Client: Which surface of the target does the binder cover? The target is a gene transfer agent (GTA) like protein from Nitrobacteraceae, possibly just one domain of it, and the binder is an 85-residue minibinder.

Target: MSAAHTAFFGDAEYTFRLTPALIVELEQKCGPIGLICHRVFNRQFAQSDISETIRLGLIGGGTDPKRAASLIAAYVADRPFAETWPIAAKTLERAWFGAPTHEEAKTT

Starting binder: SSSSFAIAVLIAMMHSFAQDLDELLSDPEEINRLTLEELEELEYRVDRYYAPSDDIDDPELRESFQERLEYYRRIAEQLREAKQQ

Predicted starting complex, target first:
């Protein structure tokens, strides 16, 4: 199961999760997931790397797709990258490493 | 070992992680507000970076990251123990 990132974003706390299907959708827009991570973490991202990661992360975290698009328009499209980059980066980091190990150990 | 591309991504992610934690640790009010859940999350992130760091070829960079990760782990453990008392 892909891991989630939870953070305050715009007007509330939201969950960001890139499921396998959403990673495929992200790749259709922005190219291979490995290259997206490379660009984002090296501060060499395209605007769409940030906005699409956040949008698809919101959807995977349970936000309705129309609501997710509205949140991008309100809180990503016209906001400084200092505010938006961290959300995208942490979403990708959680997808890179997967589910929390300490949580799994507690259930065993 | 991981491919050179995957290691390059790891290095970039580790620099970002170190920057975030150094900012957090410079703010005593933020440290005091960390919840037990947030401290568990911090320990998770440190653990997830440590094993792959062995694949970094540059020994000075590898040792620097690993020393930093060990420092962060000690701090997180101390904070968690304090909150559990």
């Amino acid at each position: 199961m892909s891991a989630a990132h939870t953070a305050f974003f715009g007007d509330a706390e939201y969950t960001f999760r890139l499921t396998p299907a959403l990673i495929v959708e992200l790749e259709q827009k922005c190219g291979p997931i490995g290259l997206i991570c490379h660009r984002v973490f090296n501060r060499q991202f395209a605007q769409s790397d940030i906005s699409e990661t956040i949008r698809l992360g919101l959807i995977g975290g349970g936000t309705d797709p129309k609501r997710a698009a509205s949140l991008i328009a309100a809180y990503v499209a016209d906001r400084p990258f200092a505010e938006t980059w961290p959300i995208a980066a942490k979403t990708l980091e959680r997808a890179w490493f997967g589910a929390p190990t300490h949580e799994e150990a507690k259930t065993t | 070992s991981s491919s050179s591309f995957a290691i390059a991504v790891l290095i970039a992610m580790m620099h970002s992680f170190a920057q975030d934690l150094d900012e957090l640790l410079s703010d005593p009010e933020e440290i005091n507000r960390l919840t037990l859940e947030e401290l568990e999350e911090l320990e998770y992130r440190v653990d997830r970076y440590y094993a792959p760091s062995d694949d970094i070829d540059d020994p000075e960079l590898r040792e620097s990251f690993q020393e930093r990760l060990e420092y962060y782990r000690r701090i997180a453990e101390q904070l968690r123990e304090a909150k559990q008392q």

Consultant: It covers a mostly helical patch, where the target's F41, W96 and F97 offer aromatic surface beside the charged E93 and R94. The binder's first helix lays F5, V9, A12 and M13 along the target. Its third helix brings E41 and R45 for salt bridges, and Y44, R48 and Y49 for packing and hydrogen bonds. Every structure here, and every gain, loss or tie, is a computational estimate rather than a measurement. Each step is compared with the template, the best design so far.

Client: What comes of V to I at position 9, D to E at position 20 and R to K at position 48?

Consultant: Predicted affinity rises, and this becomes the template. The binder's I9 keeps valine's contacts with the target's H38 and W96 and adds G34. Where D20 only grazes the target's K90, the longer E20 forms a salt bridge. K48 still lies against the target's F97 but loses arginine's hydrogen bond to its backbone, while the binder's Y44 gains one to the target's A99 backbone. Extra reach at 9 and 20 plausibly helps, though no swap is isolated.

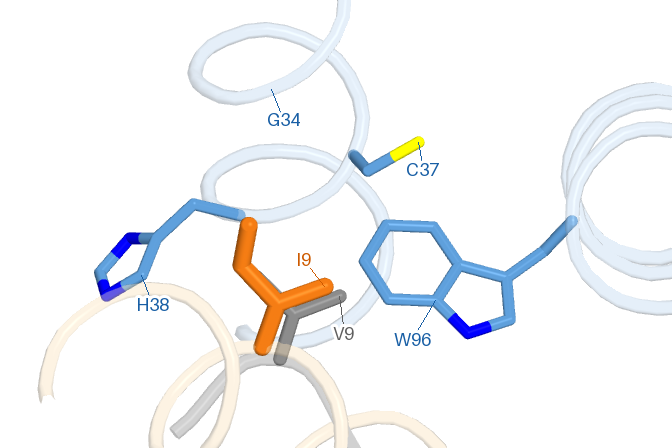
V to I at position 9 near the target's G34, H38 and W96, with the old side chain gray, the new one orange and target residues blue. Only one of the repeated predictions is pictured each time, with dashes for its possible hydrogen bonds; the text follows the consensus of the predictions, so the two can differ.

Client: And A to M at position 12, M to L at position 13 and Q to Y at position 19?

Consultant: The design ranks far worse, with no reliable placement on the target. In the template, A12 rests on the target's F41, M13 nestles among F41, E93, W96 and F97, and Q19 hydrogen-bonds to R43. Added bulk or altered shape could disturb any of these.

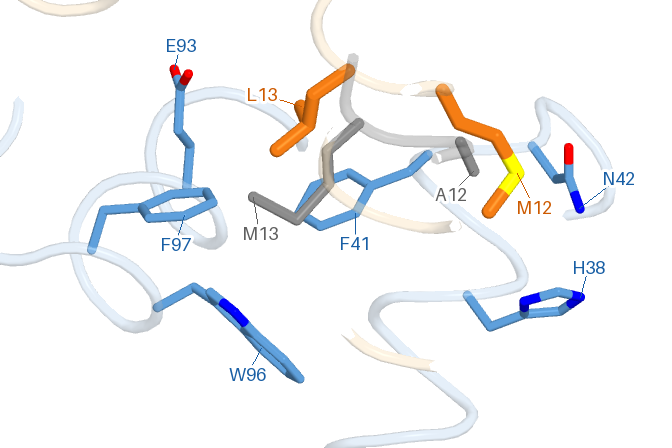
M to L at position 13 and A to M at position 12, near the target's F41, E93, W96 and F97.

Client: What about A to G at position 51?

Consultant: It ranks about the same, so the template stays. Neither residue keeps up a contact with the target, which probably explains why the methyl group is dispensable.

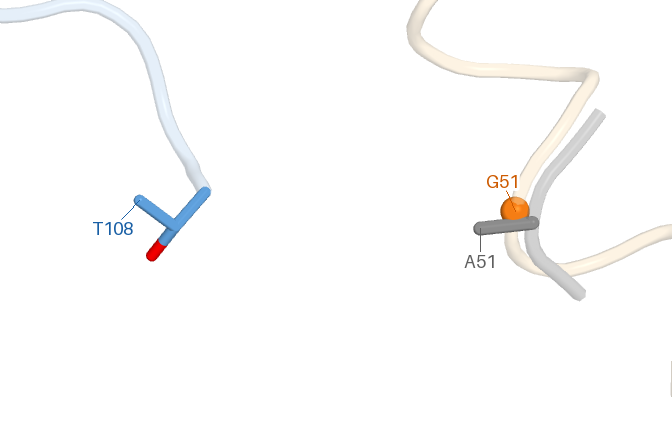
A to G at position 51, shown with the target's T108.

Client: Suppose we make E to Q at position 20 and E to A at position 41?

Consultant: Predicted affinity falls steeply, and the binding arrangement becomes uncertain. The swaps remove the charges that pair with the target's K90 and R94, respectively. Losing two salt bridges is a likely cause, but their shares cannot be separated.

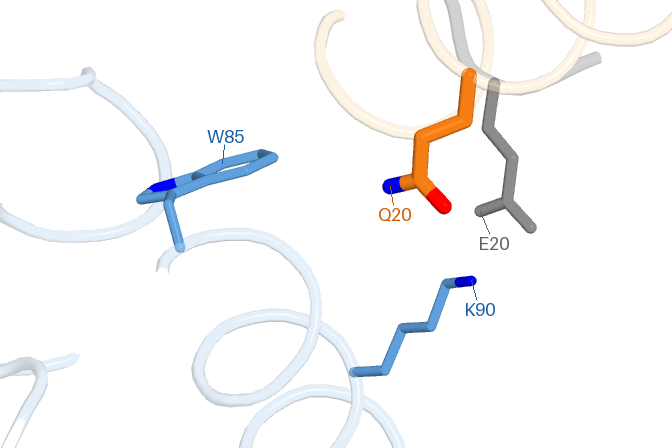
E to Q at position 20, near the target's W85 and K90.

Client: How do A to G at position 6 and Y to R at position 44 fare?

Consultant: They are predicted to impair binding severely, leaving no dependable model of the complex. The binder's A6 only brushes the target's W96, whereas Y44 lies on its A99 and P100 and hydrogen-bonds to the A99 backbone. Arginine may fit that loop poorly, and glycine may loosen the first helix.

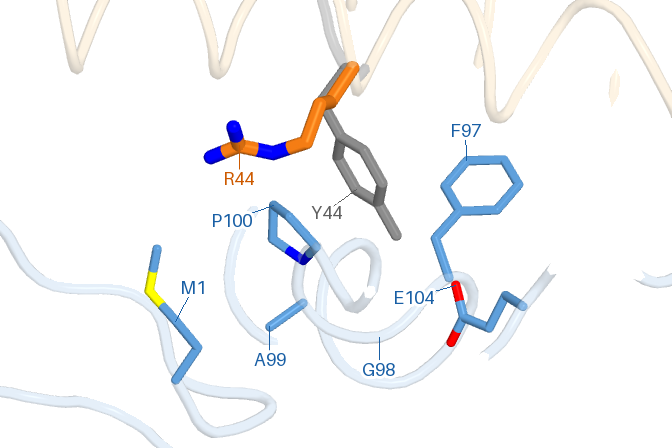
Y to R at position 44 near the target's A99 and P100, with the variant laid onto the earlier design's pose.

Client: And Y to S at position 44 alone?

Consultant: That ranks far worse too, without a settled position on the target. Serine keeps a hydroxyl, but is presumably too short to reach the loop backbone or cover the target's P100 as tyrosine does.

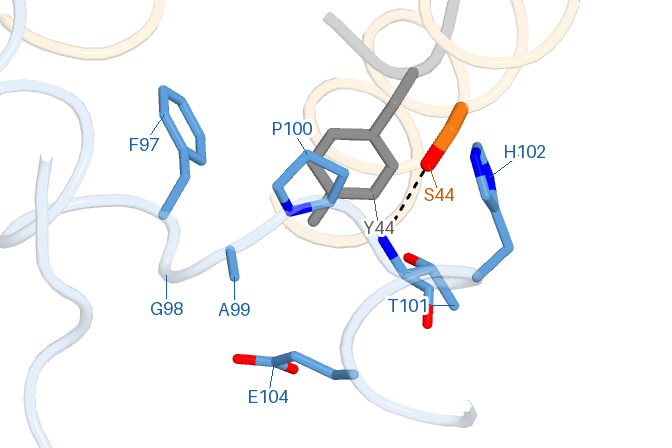
Y to S at position 44, beside the target's F97, A99 and P100.

Client: What does M to L at position 13 do by itself?

Consultant: Predicted affinity falls sharply, and no convincing complex emerges. Leucine is also hydrophobic, so shape seems to matter: methionine's flexible, unbranched chain can thread among the target's F41, E93, W96 and F97. This swap could be enough to explain the earlier triple containing it.

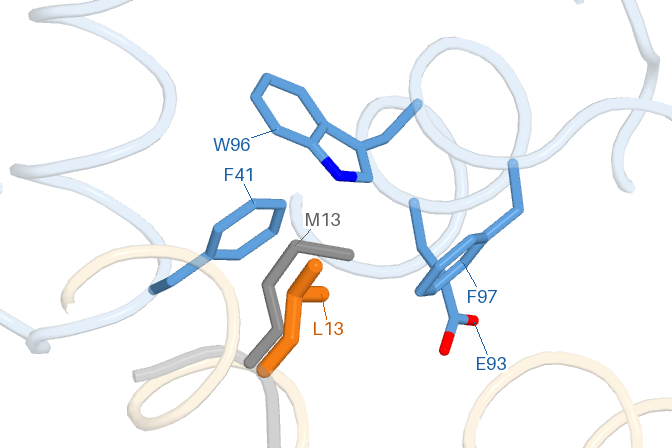
M to L at position 13, among the target's F41, E93, W96 and F97.

Client: Take E to R at position 20, Y to E at position 49 and A to V at position 51.

Consultant: The combination ranks much worse and has no trustworthy pose. R20 replaces the salt bridge to the target's K90 with a like charge. The binder's Y49 hydrogen-bonds to the target's E93 and rests on E93 and F97, so glutamate there trades a ring for another like charge. Either repulsion could contribute, while position 51 has no lasting contact to lose.

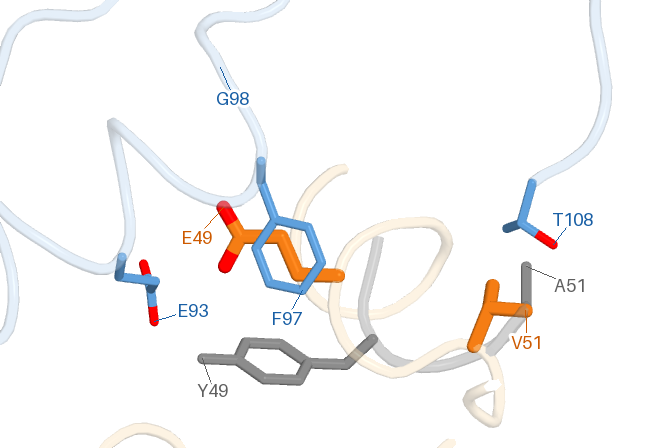
Y to E at position 49 and A to V at position 51, with the target's E93, F97 and T108, the variant laid onto the earlier design's pose.

Client: What happens with Y to H at position 44?

Consultant: It is predicted to impair binding greatly, and the pose is unresolved. Histidine offers a ring and hydrogen bonding, but is smaller and more polar. The target's loop at A99 and P100 apparently favors tyrosine's length and broad face.

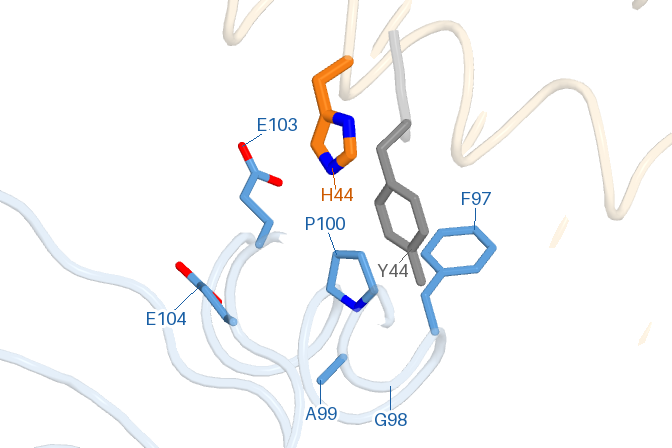
Y to H at position 44, beside the target's A99 and P100.

Client: How about I to M at position 9, E to D at position 41 and Y to L at position 49?

Consultant: Predicted affinity falls a long way, with no clear docking position. Methionine reshapes the contact with the target's G34, H38 and W96, aspartate shortens the partner of its R94, and leucine cannot supply tyrosine's hydrogen bond to its E93. The responsible swap is unclear.

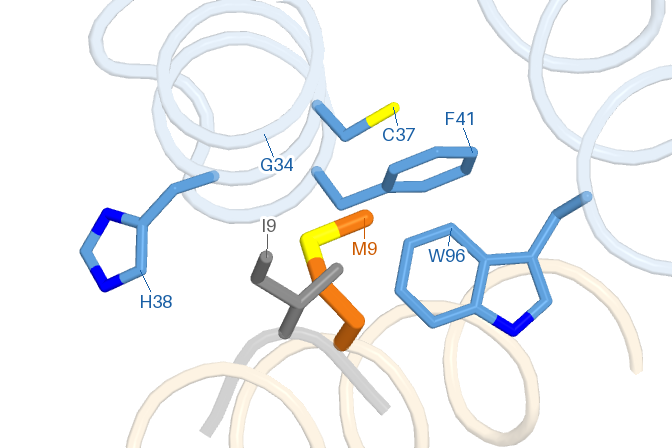
I to M at position 9 near the target's G34, H38 and W96, with the variant laid onto the earlier design's pose.

Client: And E to D at position 41 with R to M at position 45?

Consultant: This pair ranks far worse and cannot be placed reliably. Aspartate keeps the charge that pairs with the target's R94, but methionine cannot replace R45's salt bridge to the target's E93. That loss is a reasonable suspect, although unproven.

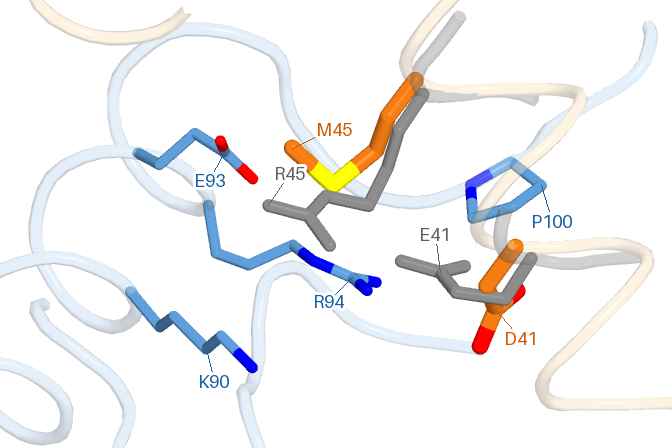
R to M at position 45 and E to D at position 41 near the target's E93 and R94, with the variant laid onto the earlier design's pose.

Client: What about R to Y at position 45 alone?

Consultant: Predicted affinity falls heavily, again without a credible pose. The binder's R45 sits near the target's like-charged K90, yet removing that charge brings no benefit. Its salt bridge to the target's E93 seems to outweigh the repulsion, though tyrosine's bulk may also interfere.

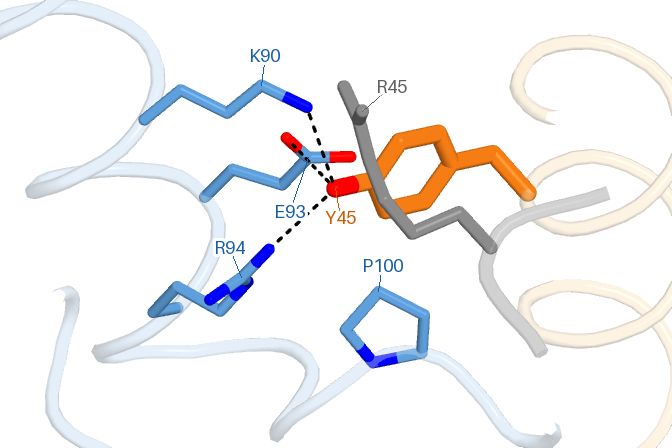
R to Y at position 45, near the target's K90, E93 and R94.

Client: Where do A to S at position 12 and E to M at position 20 lead?

Consultant: To a design that ranks far worse, its placement in doubt. Serine puts a polar group against the target's F41, and methionine gives up the salt bridge to its K90. Every step removing that acid has fared badly, but always alongside other swaps.

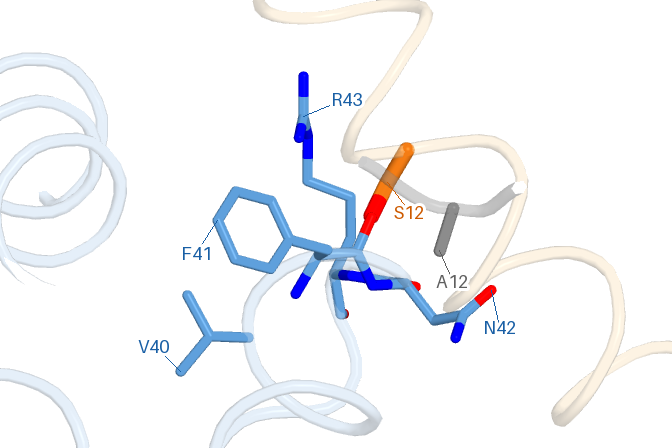
A to S at position 12 near the target's F41 and N42, with the variant laid onto the earlier design's pose.

Client: What does Q to E at position 19 bring?

Consultant: It is predicted to improve binding, and E19 joins the template. Glutamine's hydrogen bond to the target's R43 becomes a salt bridge. The two side chains are nearly the same shape, so the added charge is the likely reason.

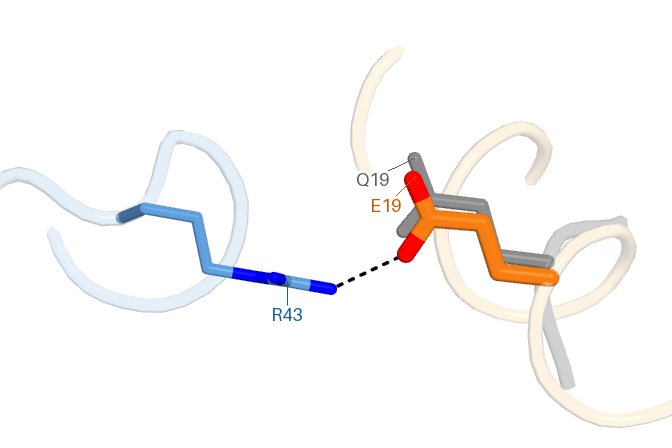
Q to E at position 19, beside the target's R43.

Client: Then E to D at position 19, Y to W at position 44 and R to E at position 45?

Consultant: The design ranks far worse, with no firm pose. Aspartate has less reach toward the target's R43. Tryptophan enlarges the ring on its P100 and lacks the hydroxyl of Y44, which in this template hydrogen-bonds to the target's G98 backbone. E45 faces the target's E93 with a like charge. All three could cost something.

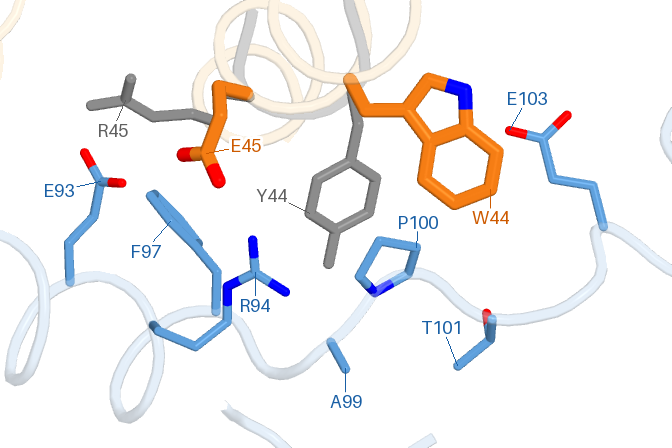
Y to W at position 44 and R to E at position 45 near the target's E93 and P100, with the variant laid onto the earlier design's pose.

Client: How about S to F at position 16 and E to Q at position 43?

Consultant: Predicted affinity rises, and both swaps enter the template. The binder's S16 hardly reaches the target's F41, R43 and W85, whereas F16 settles against F41, W85, A89 and K90. Binder position 43 has no stable contact before or after. Filling a largely hydrophobic space with a ring is the likelier explanation, though it is not tested alone.

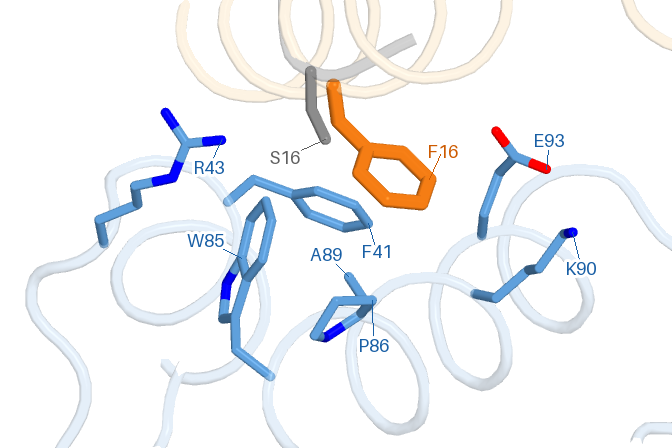
S to F at position 16, among the target's F41, W85, A89 and K90.

Client: And L to A at position 10, E to Q at position 19 and K to L at position 48?

Consultant: They are predicted to impair binding substantially, and the binder shifts. A10 rests on the target's F97, which L10 only skims, while L48 leaves F97 for the target's A99 and P100. Q19 reduces the salt bridge with the target's R43 to a hydrogen bond. The binder's M13 gains the target's C37 but loses E93, and F16 loses the target's A89 and K90. The binder's E41 gains a hydrogen bond to the target's H5, but the binder's E37 approaches the target's like-charged E13. The new contacts apparently fail to repay the losses.

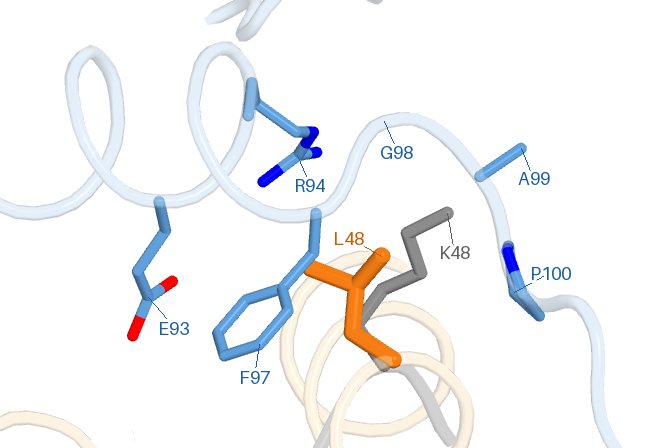
K to L at position 48 near the target's F97, A99 and P100, with the old binder laid onto the new pose.

Client: What of A to G at position 12 with E to D at position 41?

Consultant: This ranks better and becomes the template. Alanine's packing on the target's F41 gives way to glycine's faint contact with F41 and N42. The binder's D41 keeps the salt bridge to the target's R94, and F16 adds contact with the target's E93. Glycine may let the helix settle closer, but the contacts do not clearly explain the gain. Aspartate is tolerated here, which points toward its companion swaps in the earlier losses.

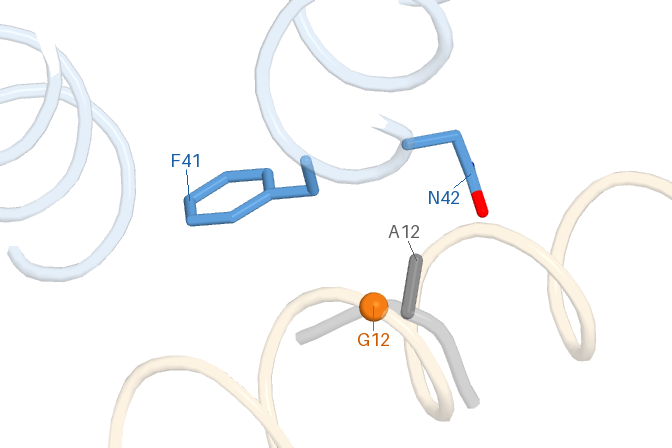
A to G at position 12, beside the target's F41 and N42.

Client: Which design comes out best overall?

Consultant: That one, which ranks far better than the start and has a confidently predicted interface. It carries I9, G12, F16, E19, E20, D41, Q43 and K48.

Final binder: SSSSFAIAILIGMMHFFAEELDELLSDPEEINRLTLEELEDLQYRVDKYYAPSDDIDDPELRESFQERLEYYRRIAEQLREAKQQ

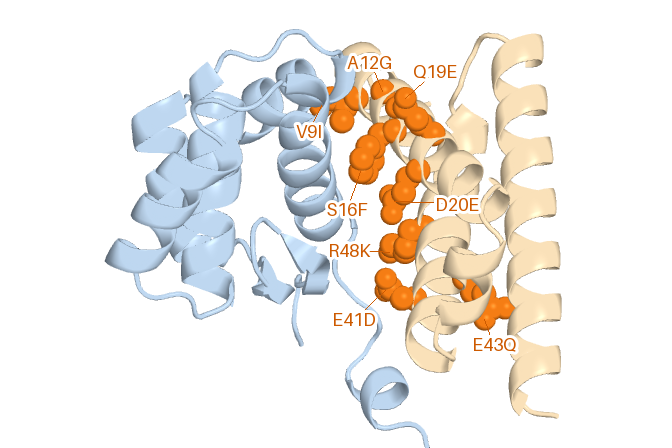
The whole final complex, with the target pale blue, the binder pale orange and side chains that differ from the start as orange spheres.

Client: So what does this target want from a binder?

Consultant: The predictions favor a hydrophobic strip on the binder's first helix: F5 and I9 around the target's H38, flexible M13 among its aromatic rings, and F16 against its F41 and W85. Position 12 is best kept small, on evidence from combined swaps only. On the third helix, they favor tyrosine at 44 for the target's loop around P100, with Y49 and K48 against its F97.

They also favor matched charges: glutamates at binder positions 19 and 20 for the target's R43 and K90, an acid at 41 for its R94, and arginine at 45 for its E93. The clearest things to avoid are leucine at 13, serine or histidine at 44, and tyrosine at 45, each predicted to impair binding alone. Removing or reversing the paired charges also looks unfavorable, although most of that evidence comes from several swaps made together.